User: The target is an Asp23 family protein from Eubacteriales, possibly one domain of it: MSNIDTSSGNIMIEDQVIVGYVTEEVQKIEGVSRMLSSISDSFSKNILGRDSGMNGVRITRDGNNITINIHIIVYYGINIPKISYEIQGAVKQTVEEYTGLTVDAVNIGIEGIDREK

The starting design is a minibinder: SNSRKFTEAEEDFAQAVVANIYFRTKPWKEGDDEERAEIIEEVKEAMKRFAKKYAPDLTKEELIEIVSELAEEQFEDDPEAFEEFMEEFLEALQ

Predicted complex (target, then binder):
């Protein structure tokens, strides 16, 4: 558990904690099949040709501003605009509420499609 | 205007393309223009890798056809979203 003092810009939150908040929120969203494991998921590395981060989540920081990059597999037949709005809104809200950081962007990469729900 | 039957793998690939472009380019907005350009390059690379691995028989014209048909369905009630998607998709296809 980390504490944030936002009054002075003192940030002591590790990326691993933020990844946990993101992972929990994304997995709740209907239509998301799974997140990619960054370390053990050879499928993600073979498809992306690069490291997708921890649990498919990569954090980029510039002071109190962060960008969150998420790599997921979704079910076929989803409502794409709806699920995009739900993921991006939930991630921004949760991370900002728990950390006090400013989330500049939530970027989502779709790495594959599952046909069963 | 479907010129041939597409496989399930080609349909899955098309959904991955539509979702990848939409998710990356229609976020809640705090990014800048340089960040958007990097996102477009990532989409380009993902499309090339997915096409080679999951849809190797698609021509460029067929890729445009299957993606456009799905986008028409996904954005049926939002013509502006469809137009923005197609602009971004064609930009990434260059």
């Amino acid at each position: 558990m980390s504490n944030i003092d936002t009054s002075s810009g003192n940030i002591m939150i590790e990326d691993q904690v933020i990844v946990g908040y993101v992972t929990e929120e994304v997995q709740k969203i209907e239509g998301v099949s799974r997140m990619l494991s960054s370390i053990s998921d050879s499928f993600s590395k073979n498809i992306l040709g690069r490291d997708s981060g921890m649990n498919g989540v990569r954090i980029t920081r510039d002071g109190n501003n962060i960008t969150i990059n998420i790599h997921i597999i979704v079910y076929y037949g989803i409502n794409i605009p709806k699920i995009s709005y739900e993921i991006q809104g939930a991630v921004k809200q949760t991370v900002e509420e728990y950390t006090g950081l400013t989330v500049d962007a939530v970027n989502i990469g779709i790495e594959g499609i599952d046909r069963e729900k | 205007s479907n010129s041939r039957k597409f496989t399930e793998a080609e349909e899955d690939f098309a959904q991955a393309v539509v979702a990848n472009i939409y998710f990356r380019t229609k976020p809640w907005k705090e990014g800048d223009d340089e960040e958007r350009a990097e996102i477009i390059e990532e989409v380009k690379e993902a499309m090339k890798r997915f096409a080679k691995k999951y849809a190797p028989d698609l021509t460029k014209e067929e890729l445009i056809e299957i993606v456009s048909e799905l986008a028409e369905e996904q954005f049926e009630d939002d013509p502006e979203a469809f137009e923005e998607f197609m602009e971004e998709f064609l930009e990434a296809l260059q």

Where do they meet?

Advisor: The binder's first helix lies across the target's I80, I110 and I113, with acidic side chains near the target's R115. All structures and binding effects here are computed, not measured in a laboratory.

User: With this design as the template, what does the mutation E42->D do?

Advisor: Predicted binding is far weaker. E42, in the binder's second helix, forms a salt bridge with the target's R50. The shorter aspartate may not reach, but the variant has no reliable pose to confirm that.

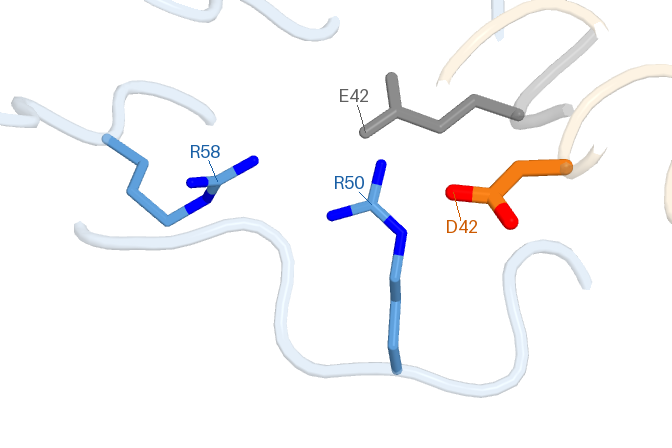
E42->D near the target's R50 and R58, with the old side chain gray, the new one orange and target residues blue. Dashes in these pictures mark polar contacts in a single prediction; the discussion ignores those that don't recur across predictions.

User: What about D12->G, K29->R, E35->W and F50->I together?

Advisor: This variant ranks lower. G12 gives up aspartate's salt bridge to the target's R115, and the binder's E11 loses its own. R29 and W35 only graze the target, while I50 keeps phenylalanine's contact with the target's E111. Lost charge pairing is a plausible cause, though no mutation is isolated.

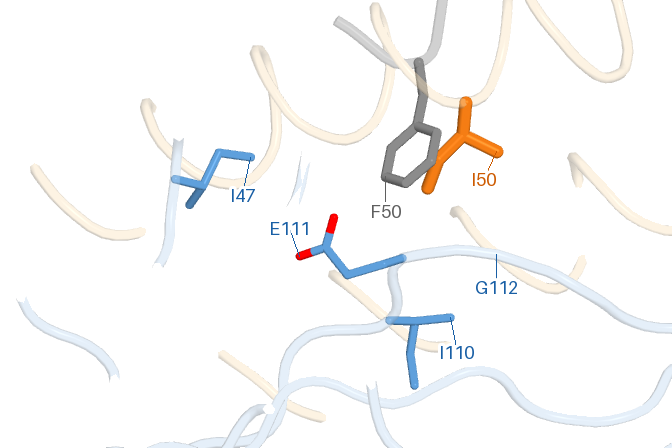
F50->I near the target's I47, I110, E111 and G112.

User: And D12->A, E42->H, R49->K and Y54->N?

Advisor: Predicted affinity decreases sharply, and the binder's placement becomes uncertain. The acids that pair with the target's R115 and R50 both disappear, which may matter more than changing the lightly engaged R49 and Y54.

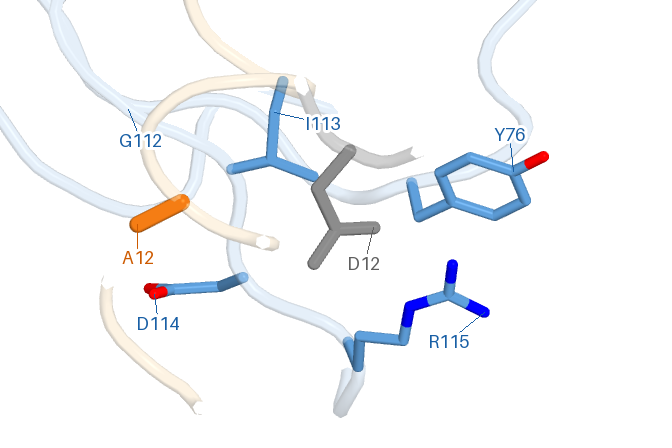
D12->A near the target's Y76, I113 and R115.

User: How does F23->P fare?

Advisor: It is predicted to impair binding severely, with no dependable pose. The binder's F23 rests against the target's I80, I83, S84, I108 and I110. Proline probably covers less of this greasy patch and distorts the first helix.

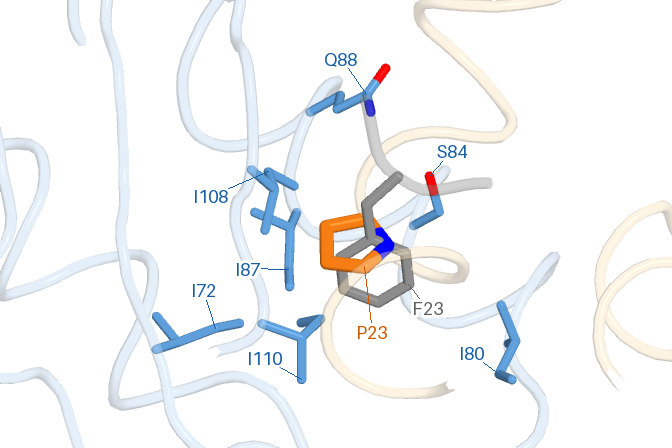
F23->P near the target's I80, S84, I108 and I110.

User: What happens with F50->H?

Advisor: The design ranks far lower. F50, in the binder's second helix, touches the target's E111, and histidine yields no trustworthy pose. That single contact does not explain so large a drop.

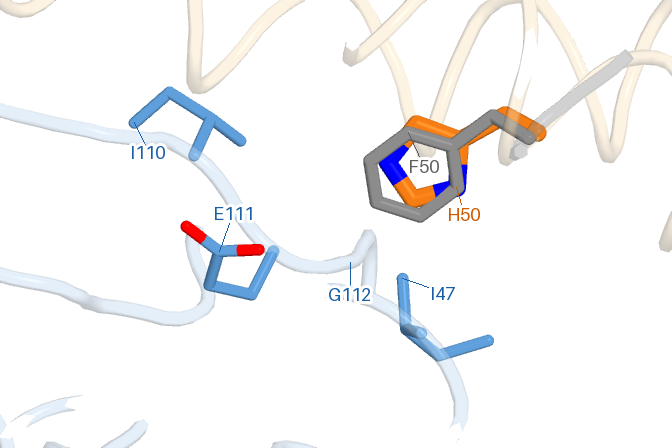
F50->H near the target's I47, I110 and E111.

User: The next step is Q15->E.

Advisor: Predicted binding is much weaker, and the pose is unresolved. The binder's Q15 hydrogen-bonds to the backbone of the target's Y75 and G77 and lies against Y76 and I113. Glutamate has a similar shape but lacks the amide hydrogens, so it probably cannot satisfy that loop.

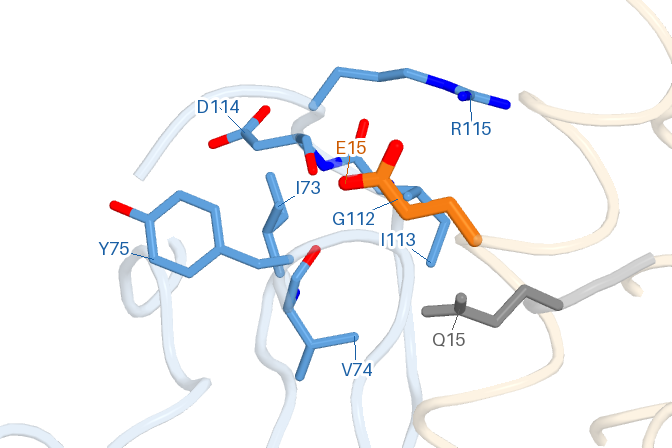
Q15->E near the target's V74, Y75 and I113.

User: What does K29->F do?

Advisor: It is predicted to improve binding and becomes the template. In the loop after the binder's first helix, K29 merely brushes the target's D104, whereas F29 settles against A105. The nonpolar ring seems to suit this strand, even though the binder's W28 loses contact with the target's V103 and D104.

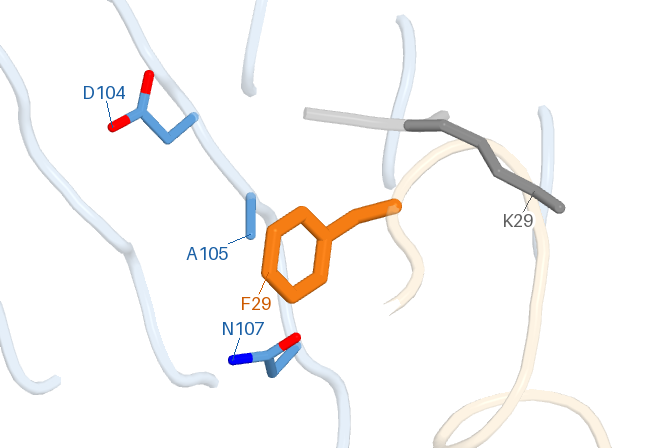
K29->F near the target's D104, A105 and N107.

User: What about E8->Y, A19->R, E42->W and Q74->V?

Advisor: Predicted affinity decreases greatly, leaving no credible pose. Arginine may crowd the space that A19 occupies against the target's I80 and I110, and valine cannot make Q74's side-chain hydrogen bonds. E8 touches the target's R115, while E42 has no stable contact in this template. The four effects cannot be separated.

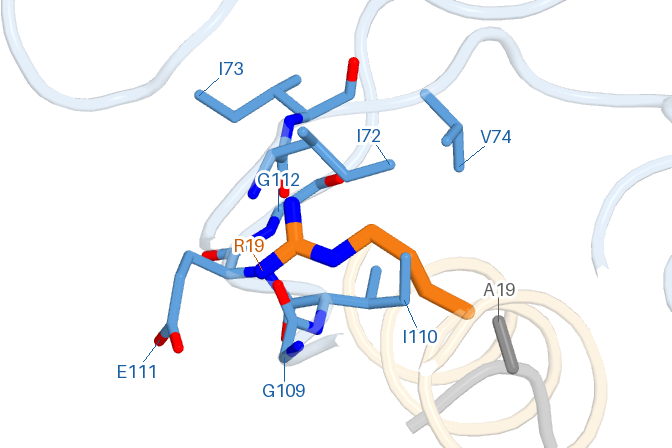
A19->R near the target's I72, V74 and I110.

User: And Q74->Y alone?

Advisor: It ranks much lower, without a settled pose. From the binder's third helix, Q74 hydrogen-bonds to the backbone of the target's I78 and I80. A bulky tyrosine probably cannot reproduce the amide's geometry.

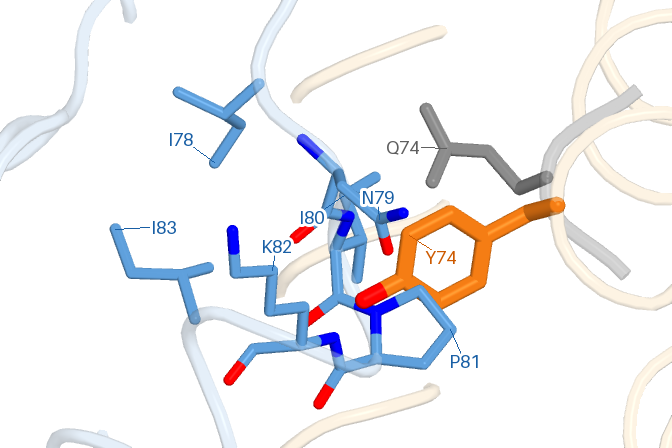
Q74->Y near the target's I78, N79 and I80.

User: How does F23->E compare with the template?

Advisor: Predicted binding is far weaker, and the binder cannot be placed reliably. A charge replaces the ring among the target's I80, I83, I108 and I110, where burying it is likely to be costly.

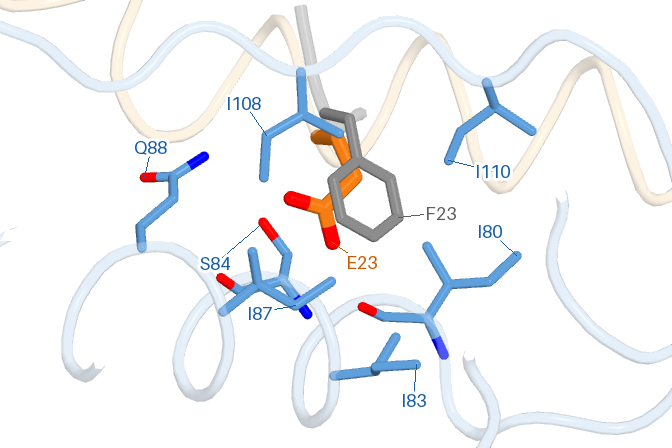
F23->E near the target's I80, I83, I108 and I110.

User: What about F23->M, R24->K, K26->T and P27->A?

Advisor: Predicted affinity increases, so all four enter the template. The pose shifts, and M23 keeps nonpolar cover on the target's I108 and I110 and still touches S84, though it leaves I80 and I83. K24, T26 and A27 make no lasting contacts, so P27's contact with the target's Q88 goes. These contacts do not explain the gain, and no single mutation can take credit.

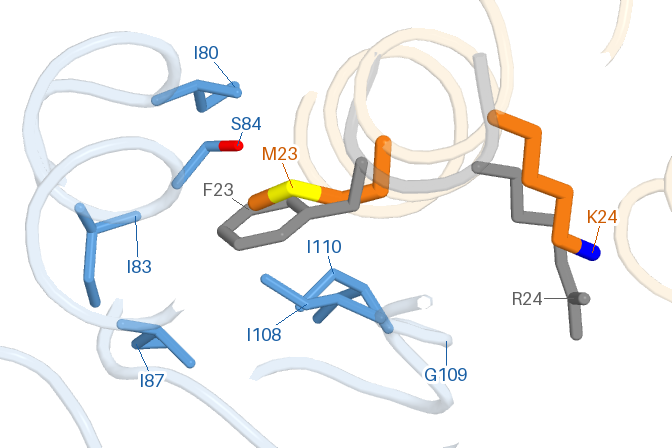
F23->M and R24->K near the target's S84, I108 and I110.

User: The next step combines Q15->V, N20->I, Y22->V and E42->L.

Advisor: The combination is predicted to impair binding heavily. V15 and I20 lose the hydrogen bonds to the target's backbone at Y75, G77 and I110, while V22 still touches I80 and P81. The pose moves, with I20 and L42 meeting the target's L48, but this new packing apparently does not compensate.

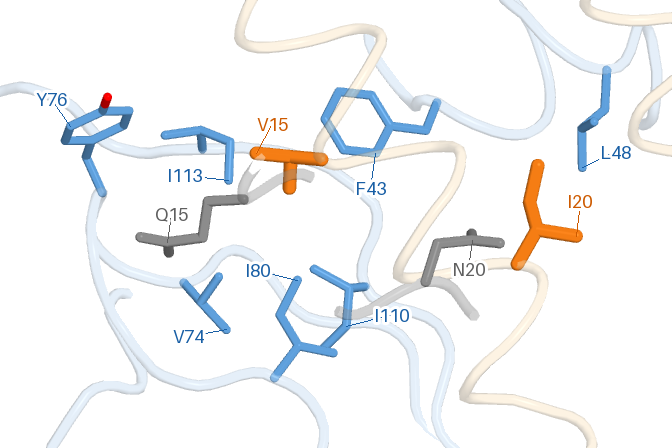
Q15->V and N20->I near the target's L48, Y76, I110 and I113.

User: What does A16->L do?

Advisor: Predicted binding is stronger, and L16 is carried forward. In the binder's first helix, alanine reaches only the target's I113, while leucine spans I110, G112 and I113, probably filling spare hydrophobic space. The binder also gains a salt bridge from E8 to R115 and a backbone hydrogen bond from T26 to Q88, though its Y54 loses a hydrogen bond to I113.

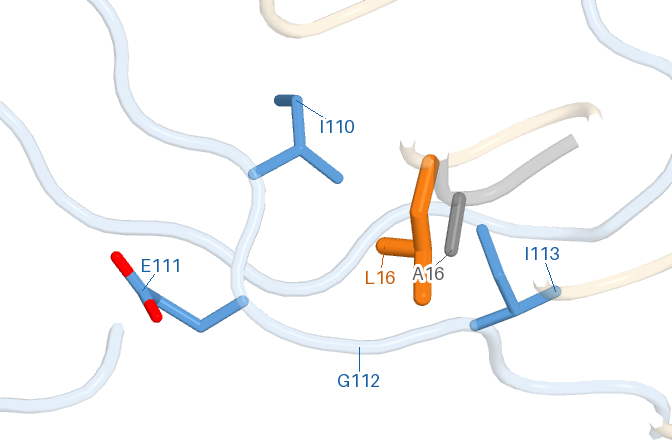
A16->L near the target's I110, G112 and I113.

User: And V18->F?

Advisor: This design ranks far lower. The binder's V18 touches the target's I80, and phenylalanine adds P81. Farther along, however, T26 loses its bond to Q88, and A27 loses the backbone pairing it now has with the target's V106. The larger ring may lever the helix out of position.

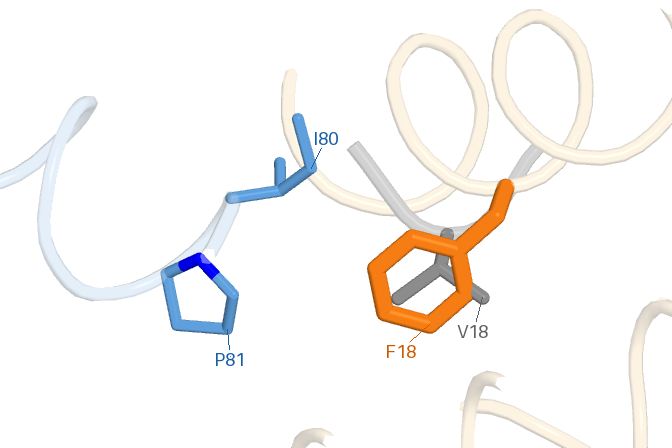
V18->F near the target's I80 and P81.

User: What about E8->L, T26->E, F29->L and F75->L?

Advisor: Predicted affinity decreases steeply. In the template, F29 now lies against the target's Q88, K92 and V103 through V106, and bonds backbone to backbone with D104. L29 retains none of this. E26 and L75 lose their holds on the target's Q88 and P81, and L8 loses the R115 salt bridge. Losing both rings may matter, but the blame is unresolved.

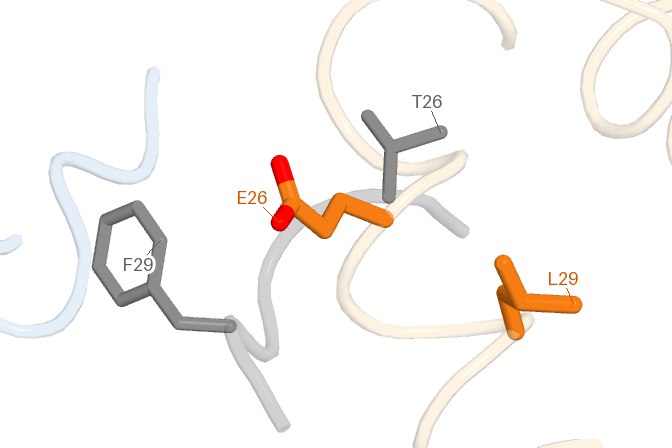
The binder's F29->L and T26->E mutations in close-up.

User: How does E8->M fare?

Advisor: Predicted binding is essentially unchanged, so the template keeps E8. Methionine gives up the salt bridge with the target's R115 but preserves the packing and backbone hydrogen bond, suggesting that this charge is dispensable.

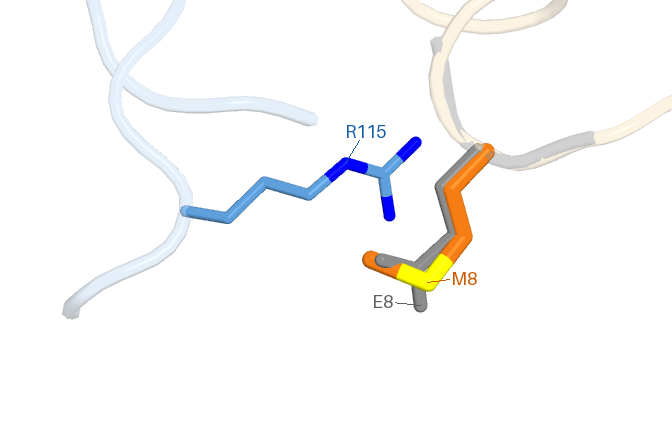
E8->M beside the target's R115.

User: Which design is best overall?

Advisor: The template carrying A16->L, F23->M, R24->K, K26->T, P27->A and K29->F ranks far higher than the start, with a confidently predicted interface.

Its sequence is: SNSRKFTEAEEDFAQLVVANIYMKTTAWFEGDDEERAEIIEEVKEAMKRFAKKYAPDLTKEELIEIVSELAEEQFEDDPEAFEEFMEEFLEALQ

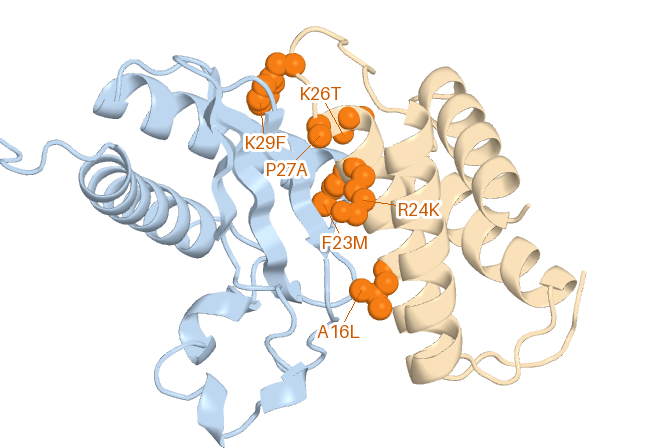
The final complex, with the target pale blue, the binder pale orange and side chains that differ from the start as orange spheres.

User: What does this target want from a binder?

Advisor: The predictions favor nonpolar side chains along the target's isoleucine-rich surface: leucine at binder position 16, methionine or phenylalanine at 23, valine at 18 and probably a small residue at 19. They also favor phenylalanine at 29, beside the target's A105.

Around that core, they favor amides that bond to the target's backbone, especially the binder's Q15 and Q74, with N20 less directly tested. The binder's E11 and D12 pair with the target's R115 and seem worth keeping, while position 8 tolerates methionine.

They disfavor proline or glutamate at 23, phenylalanine at 18, glutamate at 15 and tyrosine at 74. Even the modest mutations E42->D and F50->H are predicted to weaken binding greatly in the starting design, so the second helix also calls for caution.